# A minibinder for a rosid BTB/POZ domain-containing protein

The target was a BTB/POZ domain-containing protein from rosids, or possibly one domain of it.

Target sequence: MSWASQIVSKLEIMFEFVYSWVDSSDKILQVVEQACTAVEIIEIKLKVIEVAAKVLESKGYGTVILPTAKRHHMVKVWLPFVRVTKPFIDSVTTNYEDTGLKIDAEQWQSLESSFVSIVLALPSGDQAEILTEWLGNEHIRYPDFTEAFEVWCYRSKVAKRRLADIKGNHDMINTS

Starting binder sequence: PTLAELNRALMRARREARRRRAELHDAVDNATPGTRQELFRALMNFLHAASDFHDRSVEVMNAL

Here is the predicted structure of the unmutated complex.
């Protein structure tokens, strides 16, 4: 087998890893919500975040590995989970003795960057849905989609027009 | 370790991840109020297998 054929074969195996996670996501979250004691809930959530970050970190992950519909589904399924889980884990680590259950800042940043990349790889309309929901909910702090929102605005004539209209309205409101 | 050894470890991890995934799906499909611990165990087994499968995949890719 040629070197190029070996690379293609191994990329296909990596695609299997990613696809199996995506296709299992609903069942994973179903178990997380229903099967755990309080301690097991923390341990499971940490492990789910660890594996999810590994799924998202693949070099071929971005635009090449997943069809658009699967990427959109993955974001819709997992984004609510990380929004709730990050502050929950932060609260637990603040209020309890060292349990050895911890995710470092680098892992959170890597996962955050991966969500930004996935959202920016979606069709502009899907990006708009996710980003306007985030913008309208100021209490949502993770993932931080500020950069994604700015990139989205620069990439879309319709979004640029709508943003200019909104800014004009905001300026009128702010002068009151 | 050689590329051949890494490939064998990858294939073992792939088979294990497939097996644990099937067990997770079966556990969810057959879930009752009394099977909570079985669901937790099936999920953790799958998460560990998936993590190992990923790590072996990265090791092989780095060796190419």
């Amino acid at each position: 087998m040629s070197w190029a054929s070996q690379i293609v074969s191994k990329l296909e195996i990596m695609f299997e890893f990613v696809y199996s996670w995506v296709d299992s996501s609903d069942k994973i979250l179903q178990v997380v919500e229903q099967a755990c004691t309080a301690v097991e809930i923390i341990e499971i959530k940490l492990k789910v975040i660890e594996v999810a970050a590994k799924v998202l970190e693949s070099k071929g992950y971005g635009t090449v590995i997943l069809p658009t519909a699967k990427r959109h589904h993955m974001v819709k399924v997992w984004l609510p989970f990380v929004r709730v889980t990050k502050p929950f884990i932060d609260s637990v680590t603040t209020n309890y003795e060292d349990t050895g259950l911890k995710i470092d800042a680098e892992q959170w940043q890597s996962l955050e960057s991966s969500f930004v990349s996935i959202v920016l790889a979606l069709p502009s309309g899907d990006q708009a849905e996710i980003l306007t929901e985030w913008l309208g909910n100021e209490h949502i702090r993770y993932p931080d989609f500020t950069e994604a929102f700015e990139v989205w605005c620069y990439r879309s004539k319709v979004a640029k027009r709508r943003l200019a209209d909104i800014k004009g309205n905001h300026d009128m409101i702010n002068t009151s | 370790p050689t590329l051949a050894e890494l490939n064998r470890a990858l294939m073992r991890a792939r088979r294990e991840a497939r097996r644990r995934r099937a067990e997770l799906h079966d556990a969810v499909d057959n879930a009752t109020p009394g099977t909570r611990q079985e669901l937790f165990r099936a999920l953790m087994n799958f998460l560990h297998a998936a993590s190992d499968f990923h790590d072996r995949s990265v090791e092989v890719m780095n060796a190419l």

Each effect rests on how a prediction model rated the interface, so structures and outcomes alike are computed, not measured.

## The faces of the two helices

The first variant changed the binder from L to P at position 10, F to N at 46, L to A at 47 and L to M at 64. The old side chains rested, respectively, on the target's I13; W21; W21, K47, V48 and V51; and Q6, I7 and K10. Predicted binding was greatly reduced, and no reliable complex emerged. A helix-breaking proline and lost hydrophobic bulk were both plausible causes.

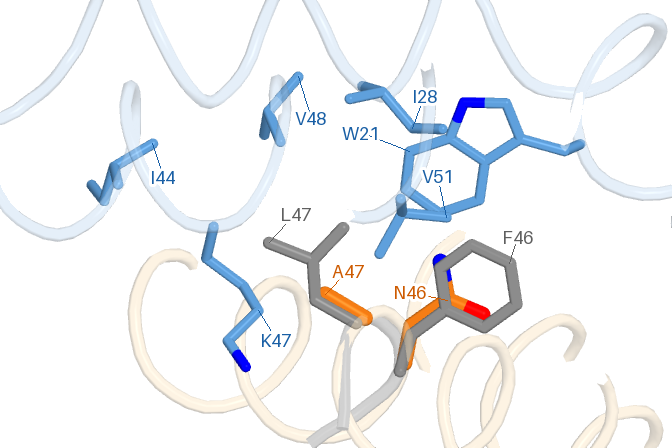
L to A at 47 and F to N at 46 near W21, V48 and V51, with old side chains gray, new ones orange and target residues blue. Only one of the repeated predictions is pictured each time, with dashes for its possible hydrogen bonds; a bond that most other predictions lack is treated as absent in the text.

Next came N to D at position 7, which hydrogen-bonded to target K10, and F to H at 40, which lay against target A35, E40 and I44. This variant ranked better and became the best design so far. D7 formed a salt bridge with K10, while H40 kept A35 and I44. The charge pair probably helped, though neither swap was tested alone.

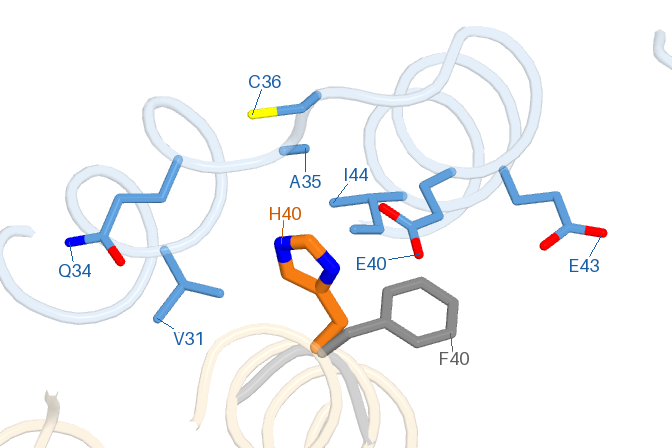
F to H at 40, with target A35, E40 and I44.

Another variant combined R to K at position 18, L to M at 47, H to P at 48 and V to L at 58. R18 had paired with target E16, L47 filled the patch around target W21, H48 touched target K47, and V58 grazed target M14 and Y61. Predicted binding was reduced. K18 and M47 kept their partners and L58 reached Y61, but P48 made no lasting contact and may have distorted the second helix.

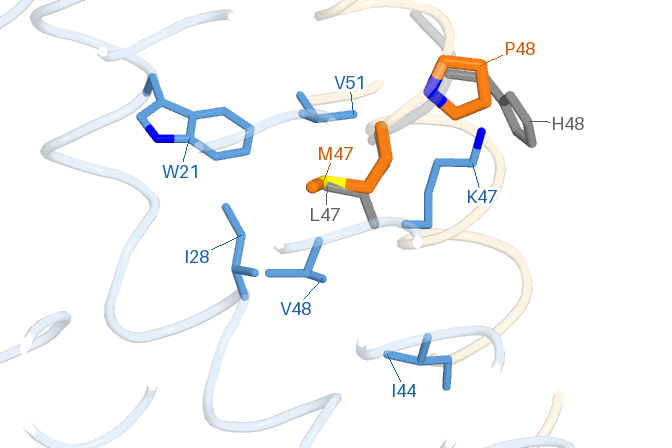
L to M at 47 and H to P at 48, with target W21, K47 and V51.

## Around the target's V31 and C36

L to Y at position 3 and L to W at 39 replaced leucines that brushed target Q6 and rested on target V31, respectively. Predicted binding was essentially unchanged, and the swaps were not kept. Y3 hydrogen-bonded to Q6, and W39 reached target Q34 as well as V31. Extra contacts did not guarantee a gain.

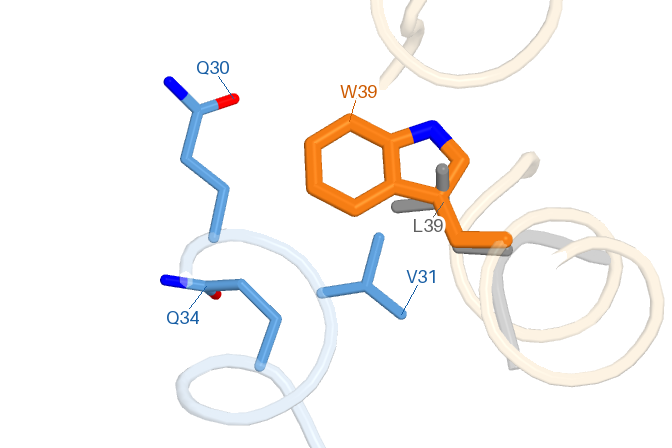
L to W at 39, with target V31 and Q34.

L to F at position 39, again over V31, was paired with S to D at 57, which sat against target M14. The variant ranked far worse. F39 spread onto target V32 and C36, but D57 scarcely touched the target, and the first helix lost packing on target I13 and E16. Since tryptophan had been tolerated at 39, a charge beside the nonpolar M14 was the likelier problem.

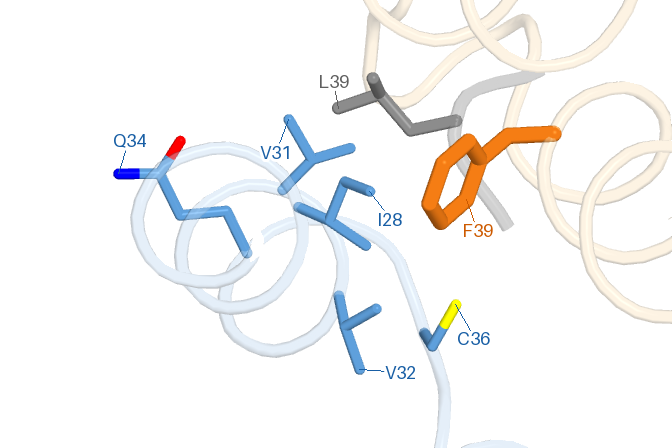
L to F at 39, with target V31, V32 and C36.

L to M at position 39 and L to Y at 43 altered two leucines on target V31, the latter also touching target I28. Together they were predicted to be harmful. M39 added target A35, Y43 hydrogen-bonded to target S25, and the binder shifted, losing packing on I13. The tyrosine may have been too large for the original fit.

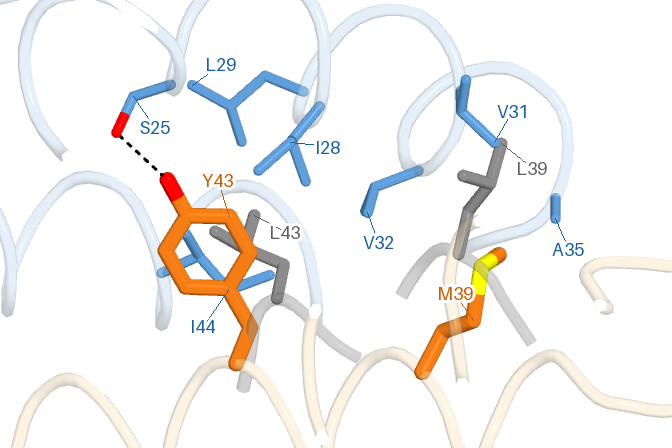
L to Y at 43 and L to M at 39, with target S25, I28 and V31.

D to F at position 7 replaced the partner of target K10, while R to D at 36 replaced an arginine lying on target C36. The pair was expected to reduce affinity. F7 found no stable partner, and D36 only skimmed target Q34 and A35. Losing either the charge pair or arginine's reach could have been responsible.

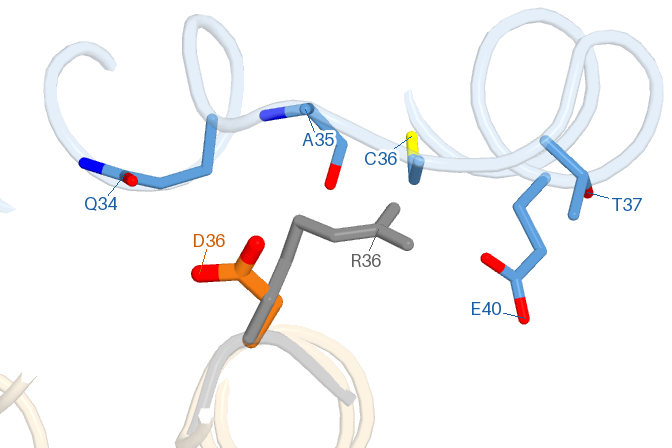
R to D at 36, with target Q34, A35 and C36.

## Polar contacts and neighboring packing

D to H at position 7 came with R to Q at 14. These residues had formed salt bridges with target K10 and E16, respectively, and R14 also lay on target I13. The variant ranked worse. H7 merely packed against K10, and Q14 kept only a hydrogen bond to E16, suggesting that neutral contacts were poor substitutes for charge pairs.

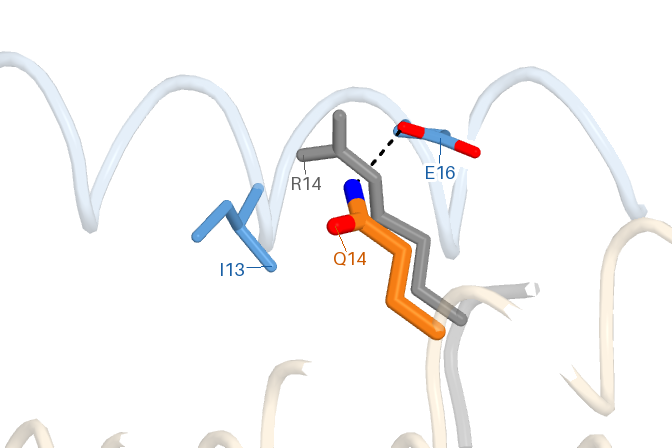
R to Q at 14, with target I13 and E16.

The next swaps were R to G at position 21, V to P at 28, L to H at 39 and M to Q at 44. The original residues contacted, in order, the target's S20 and S24; K27; V31; and I44 and K47. Predicted binding fell sharply, with no dependable binding mode. Glycine and proline may have destabilized the first helix, although the other swaps could have contributed.

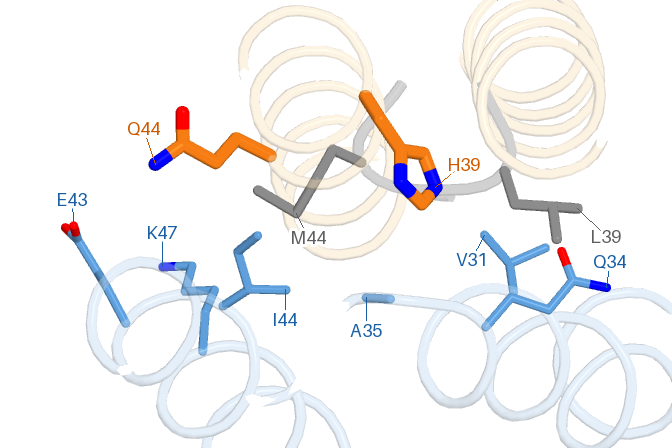
M to Q at 44 and L to H at 39, with target V31, I44 and K47.

Another variant carried D to T at position 7, L to I at 39, A to F at 50 and V to S at 58. D7 had paired with target K10 and L39 covered target V31, while A50 grazed target F17 and V51, and V58 grazed target M14 and Y61. It ranked worse. F50 packed on target F17, S20 and W21, and I39 kept V31, but T7 could not form the salt bridge and S58 lost touch. The new aromatic packing apparently did not offset the losses.

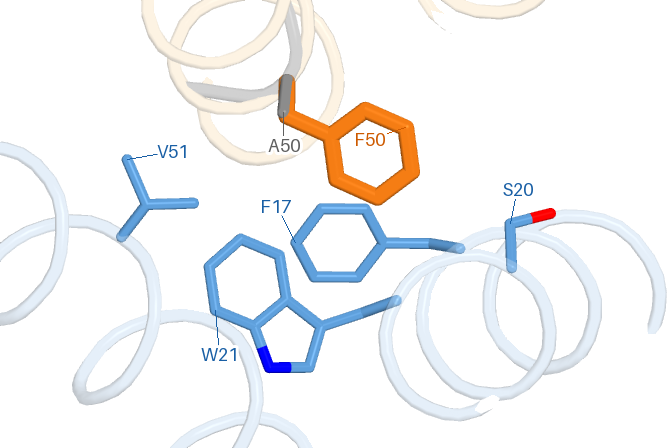
A to F at 50, with target F17, S20 and W21.

## The center and ends of the second helix

L to E at position 47, among target W21, K47, V48 and V51, accompanied S to T at 57, beside target M14. The combination was predicted to be very harmful, and the complex could not be modelled with confidence. Burying a carboxylate in a largely hydrophobic patch was probably costly, even with a lysine nearby.

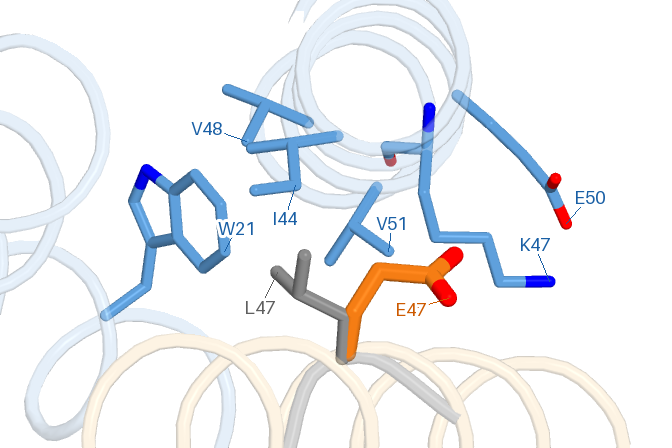
L to E at 47, laid onto the earlier design's pose, with target W21, K47, V48 and V51.

R to L at position 36 and L to I at 43 changed the residues on target C36 and on target I28 and V31, respectively. Predicted binding was strongly reduced. L36 moved to target A35, I43 traded V31 for target I44, and the first helix lost contacts with target I13, E16 and K27. Side-chain shape at 43 may have mattered as much as hydrophobicity, though the loss of R36 was an equally possible cause.

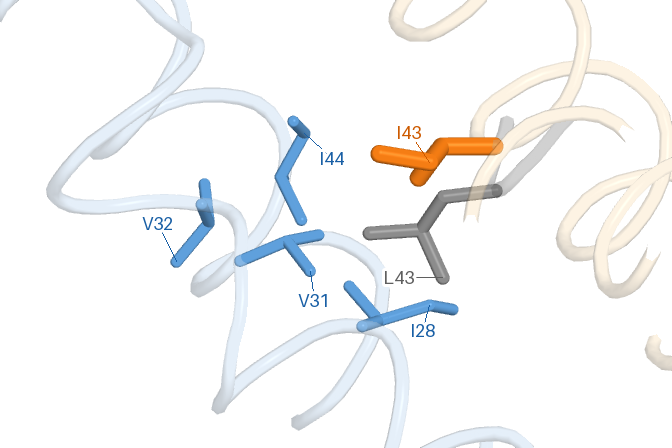
L to I at 43, with target I28, V31 and I44.

R to Y at position 36, over target C36, was combined with L to A at 64, which rested on target Q6, I7 and K10. This variant ranked far worse. Y36 hardly reached target Q34 and A64 hardly reached I7, so both ends of the helix seemed to have lost their hold.

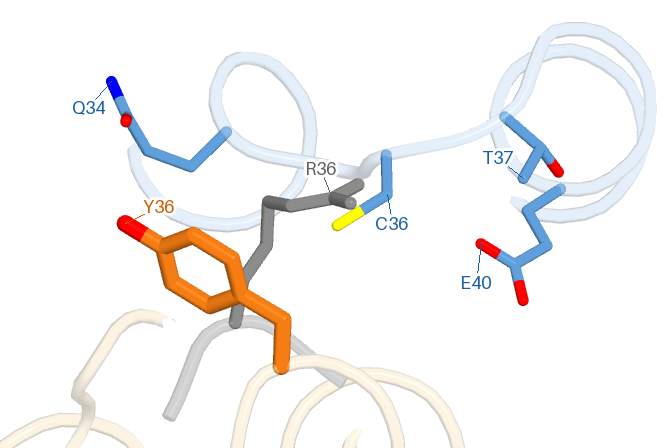
R to Y at 36, with target Q34 and C36.

## Near the target's K10, K27 and I44

D to Q at position 7 replaced the acid facing target K10, and H to R at 25 replaced a histidine that hydrogen-bonded to target S24 and lay against target K27. The swaps were expected to reduce affinity. Q7 only packed on K10, R25 brought positive charge close to K27, and the binder's D29 lost its salt bridge to that lysine. Poorer charge matching was the likely reason.

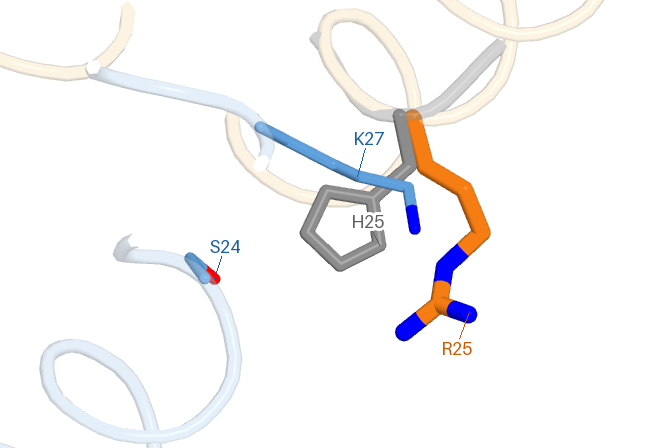
H to R at 25, with target S24 and K27.

M to E at position 11, on target I13, was joined by H to I at 40, on target A35 and I44. Predicted binding improved, making this the best design so far. E11 had no steady partner, I40 packed on I44, and the binder's R36 left C36 to hydrogen-bond with the backbone of target Q34. An aliphatic side chain may have suited I44 better, but the contacts did not clearly explain the gain.

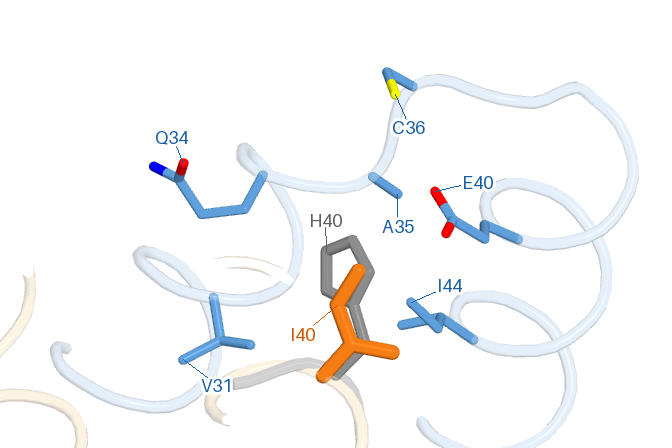
H to I at 40, with target A35 and I44.

The next variant had L to F at position 10, R to H at 18, L to R at 39 and V to E at 60. The old residues contacted target I13, E16, V31 and K10, respectively. It was expected to enhance affinity and became the best design so far. F10 covered both K10 and I13, E60 formed a salt bridge with K10, and R39 still lay on V31, although H18 gave up the E16 pairing. The binder's A17 and F46 also gained packing on target F17. Fuller engagement of K10 plausibly helped, but no swap could be credited alone.

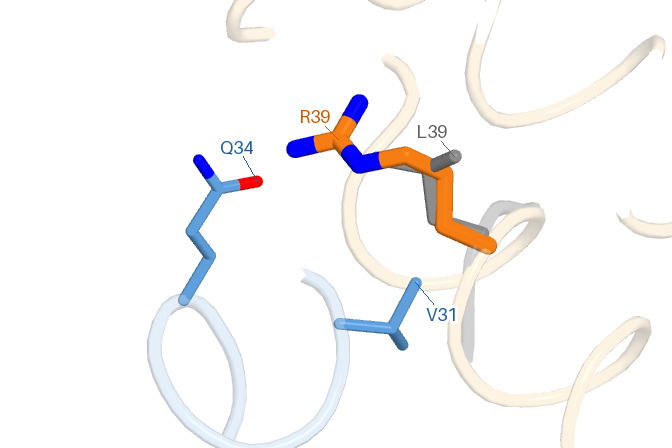
L to R at 39, with target V31 and Q34.

## Along the second helix

R to T at position 36, L to F at 43, F to L at 46 and M to Y at 61 came together. The originals contacted, in order, the target's Q34 backbone; I28 and V31; F17, W21 and I28; and K10 and L11. The variant ranked far worse and had no trustworthy modelled complex. Enlarging 43 while shrinking 46 may have spoiled the fit around I28.

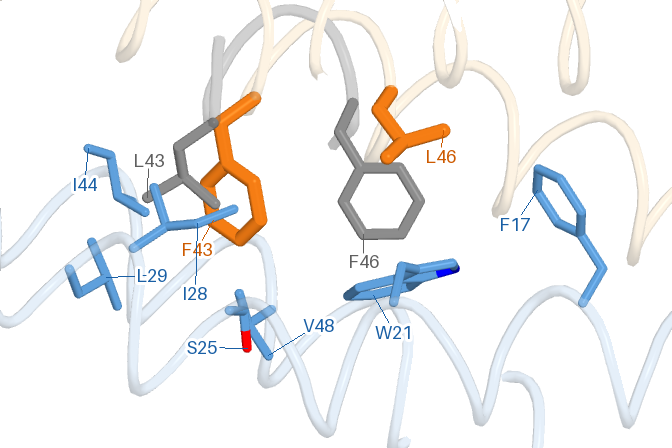
L to F at 43 and F to L at 46, with target F17, W21 and I28.

Another set comprised R to D at position 14, R to Y at 36, L to A at 47 and F to M at 53. R14 had paired with target E16, R36 bonded to the target's Q34 backbone, L47 filled the target's W21 patch, and F53 lay on target F17. Predicted binding dropped steeply. M53 kept F17 and Y36 gained hydrogen bonds to target C36 and E40, but D14 lost the salt bridge and A47 touched only target K47. Those losses probably outweighed the new bonds.

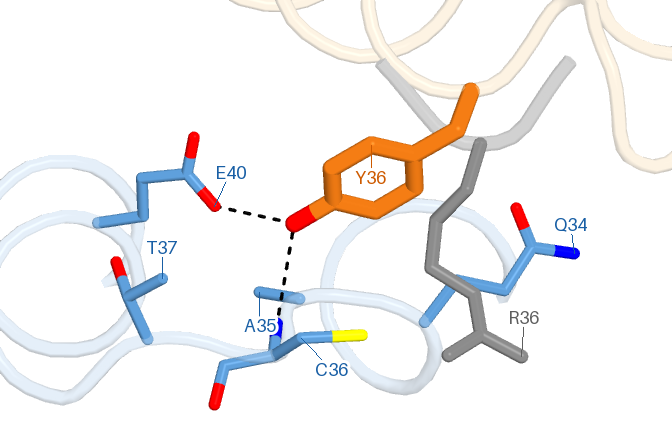
R to Y at 36, with target Q34, A35, C36 and E40.

H to A at position 48, against target K47, was paired with M to D at 61, against target K10 and L11. The swaps were predicted to be harmless but brought no gain, and were not kept. A48 barely met K47, and D61 formed a salt bridge with K10 as the binder's D7 lost its own. The new acid apparently replaced a charge pair rather than adding one.

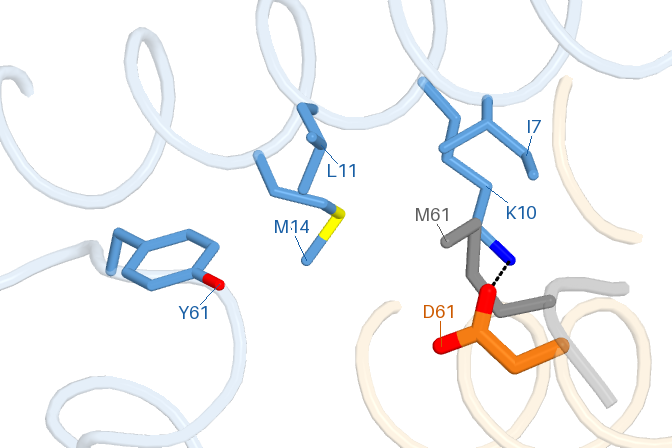
M to D at 61, with target K10 and L11.

## What the target wants from a binder

The best design overall carried D7, F10, E11, H18, R39, I40 and E60. It ranked far better than the start, and its interface was predicted with confidence.

Final binder sequence: PTLAELDRAFERARREAHRRRAELHDAVDNATPGTRQERIRALMNFLHAASDFHDRSVEEMNAL

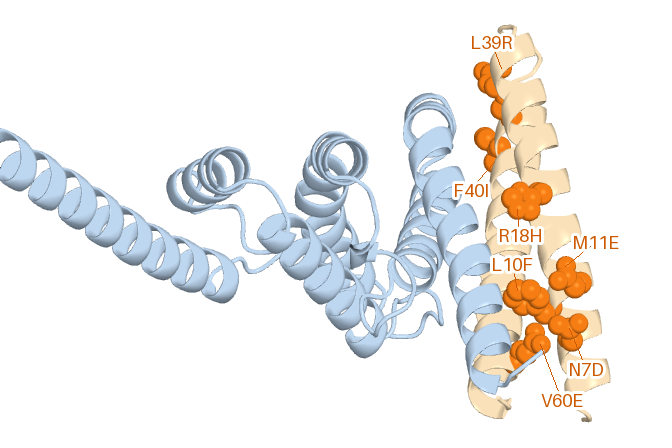
The final complex, with the target pale blue, the binder pale orange and side chains that differ from the start as orange spheres.

The predictions favored a hydrophobic center on the binder's second helix: L43 on target I28 and V31, F46 on target F17 and W21, and L47 among target W21, V48 and V51. I40 and L64 extended the packing to target I44 and I7, and F10 covered target I13. Around this, they favored complementary charges, with D7 and E60 facing target K10, R14 facing target E16, and D29 and D55 facing target K27 and K54.

Position 39 accepted large side chains of differing chemistry, and 48 tolerated alanine. By contrast, every variant that replaced R36, L43, F46, L47, S57 or L64 ranked worse, although always alongside other swaps. The predictions argued against prolines within the helices, acids at 47 or 57, positive charge beside target K27, and trading the central packing for new contacts at the rim.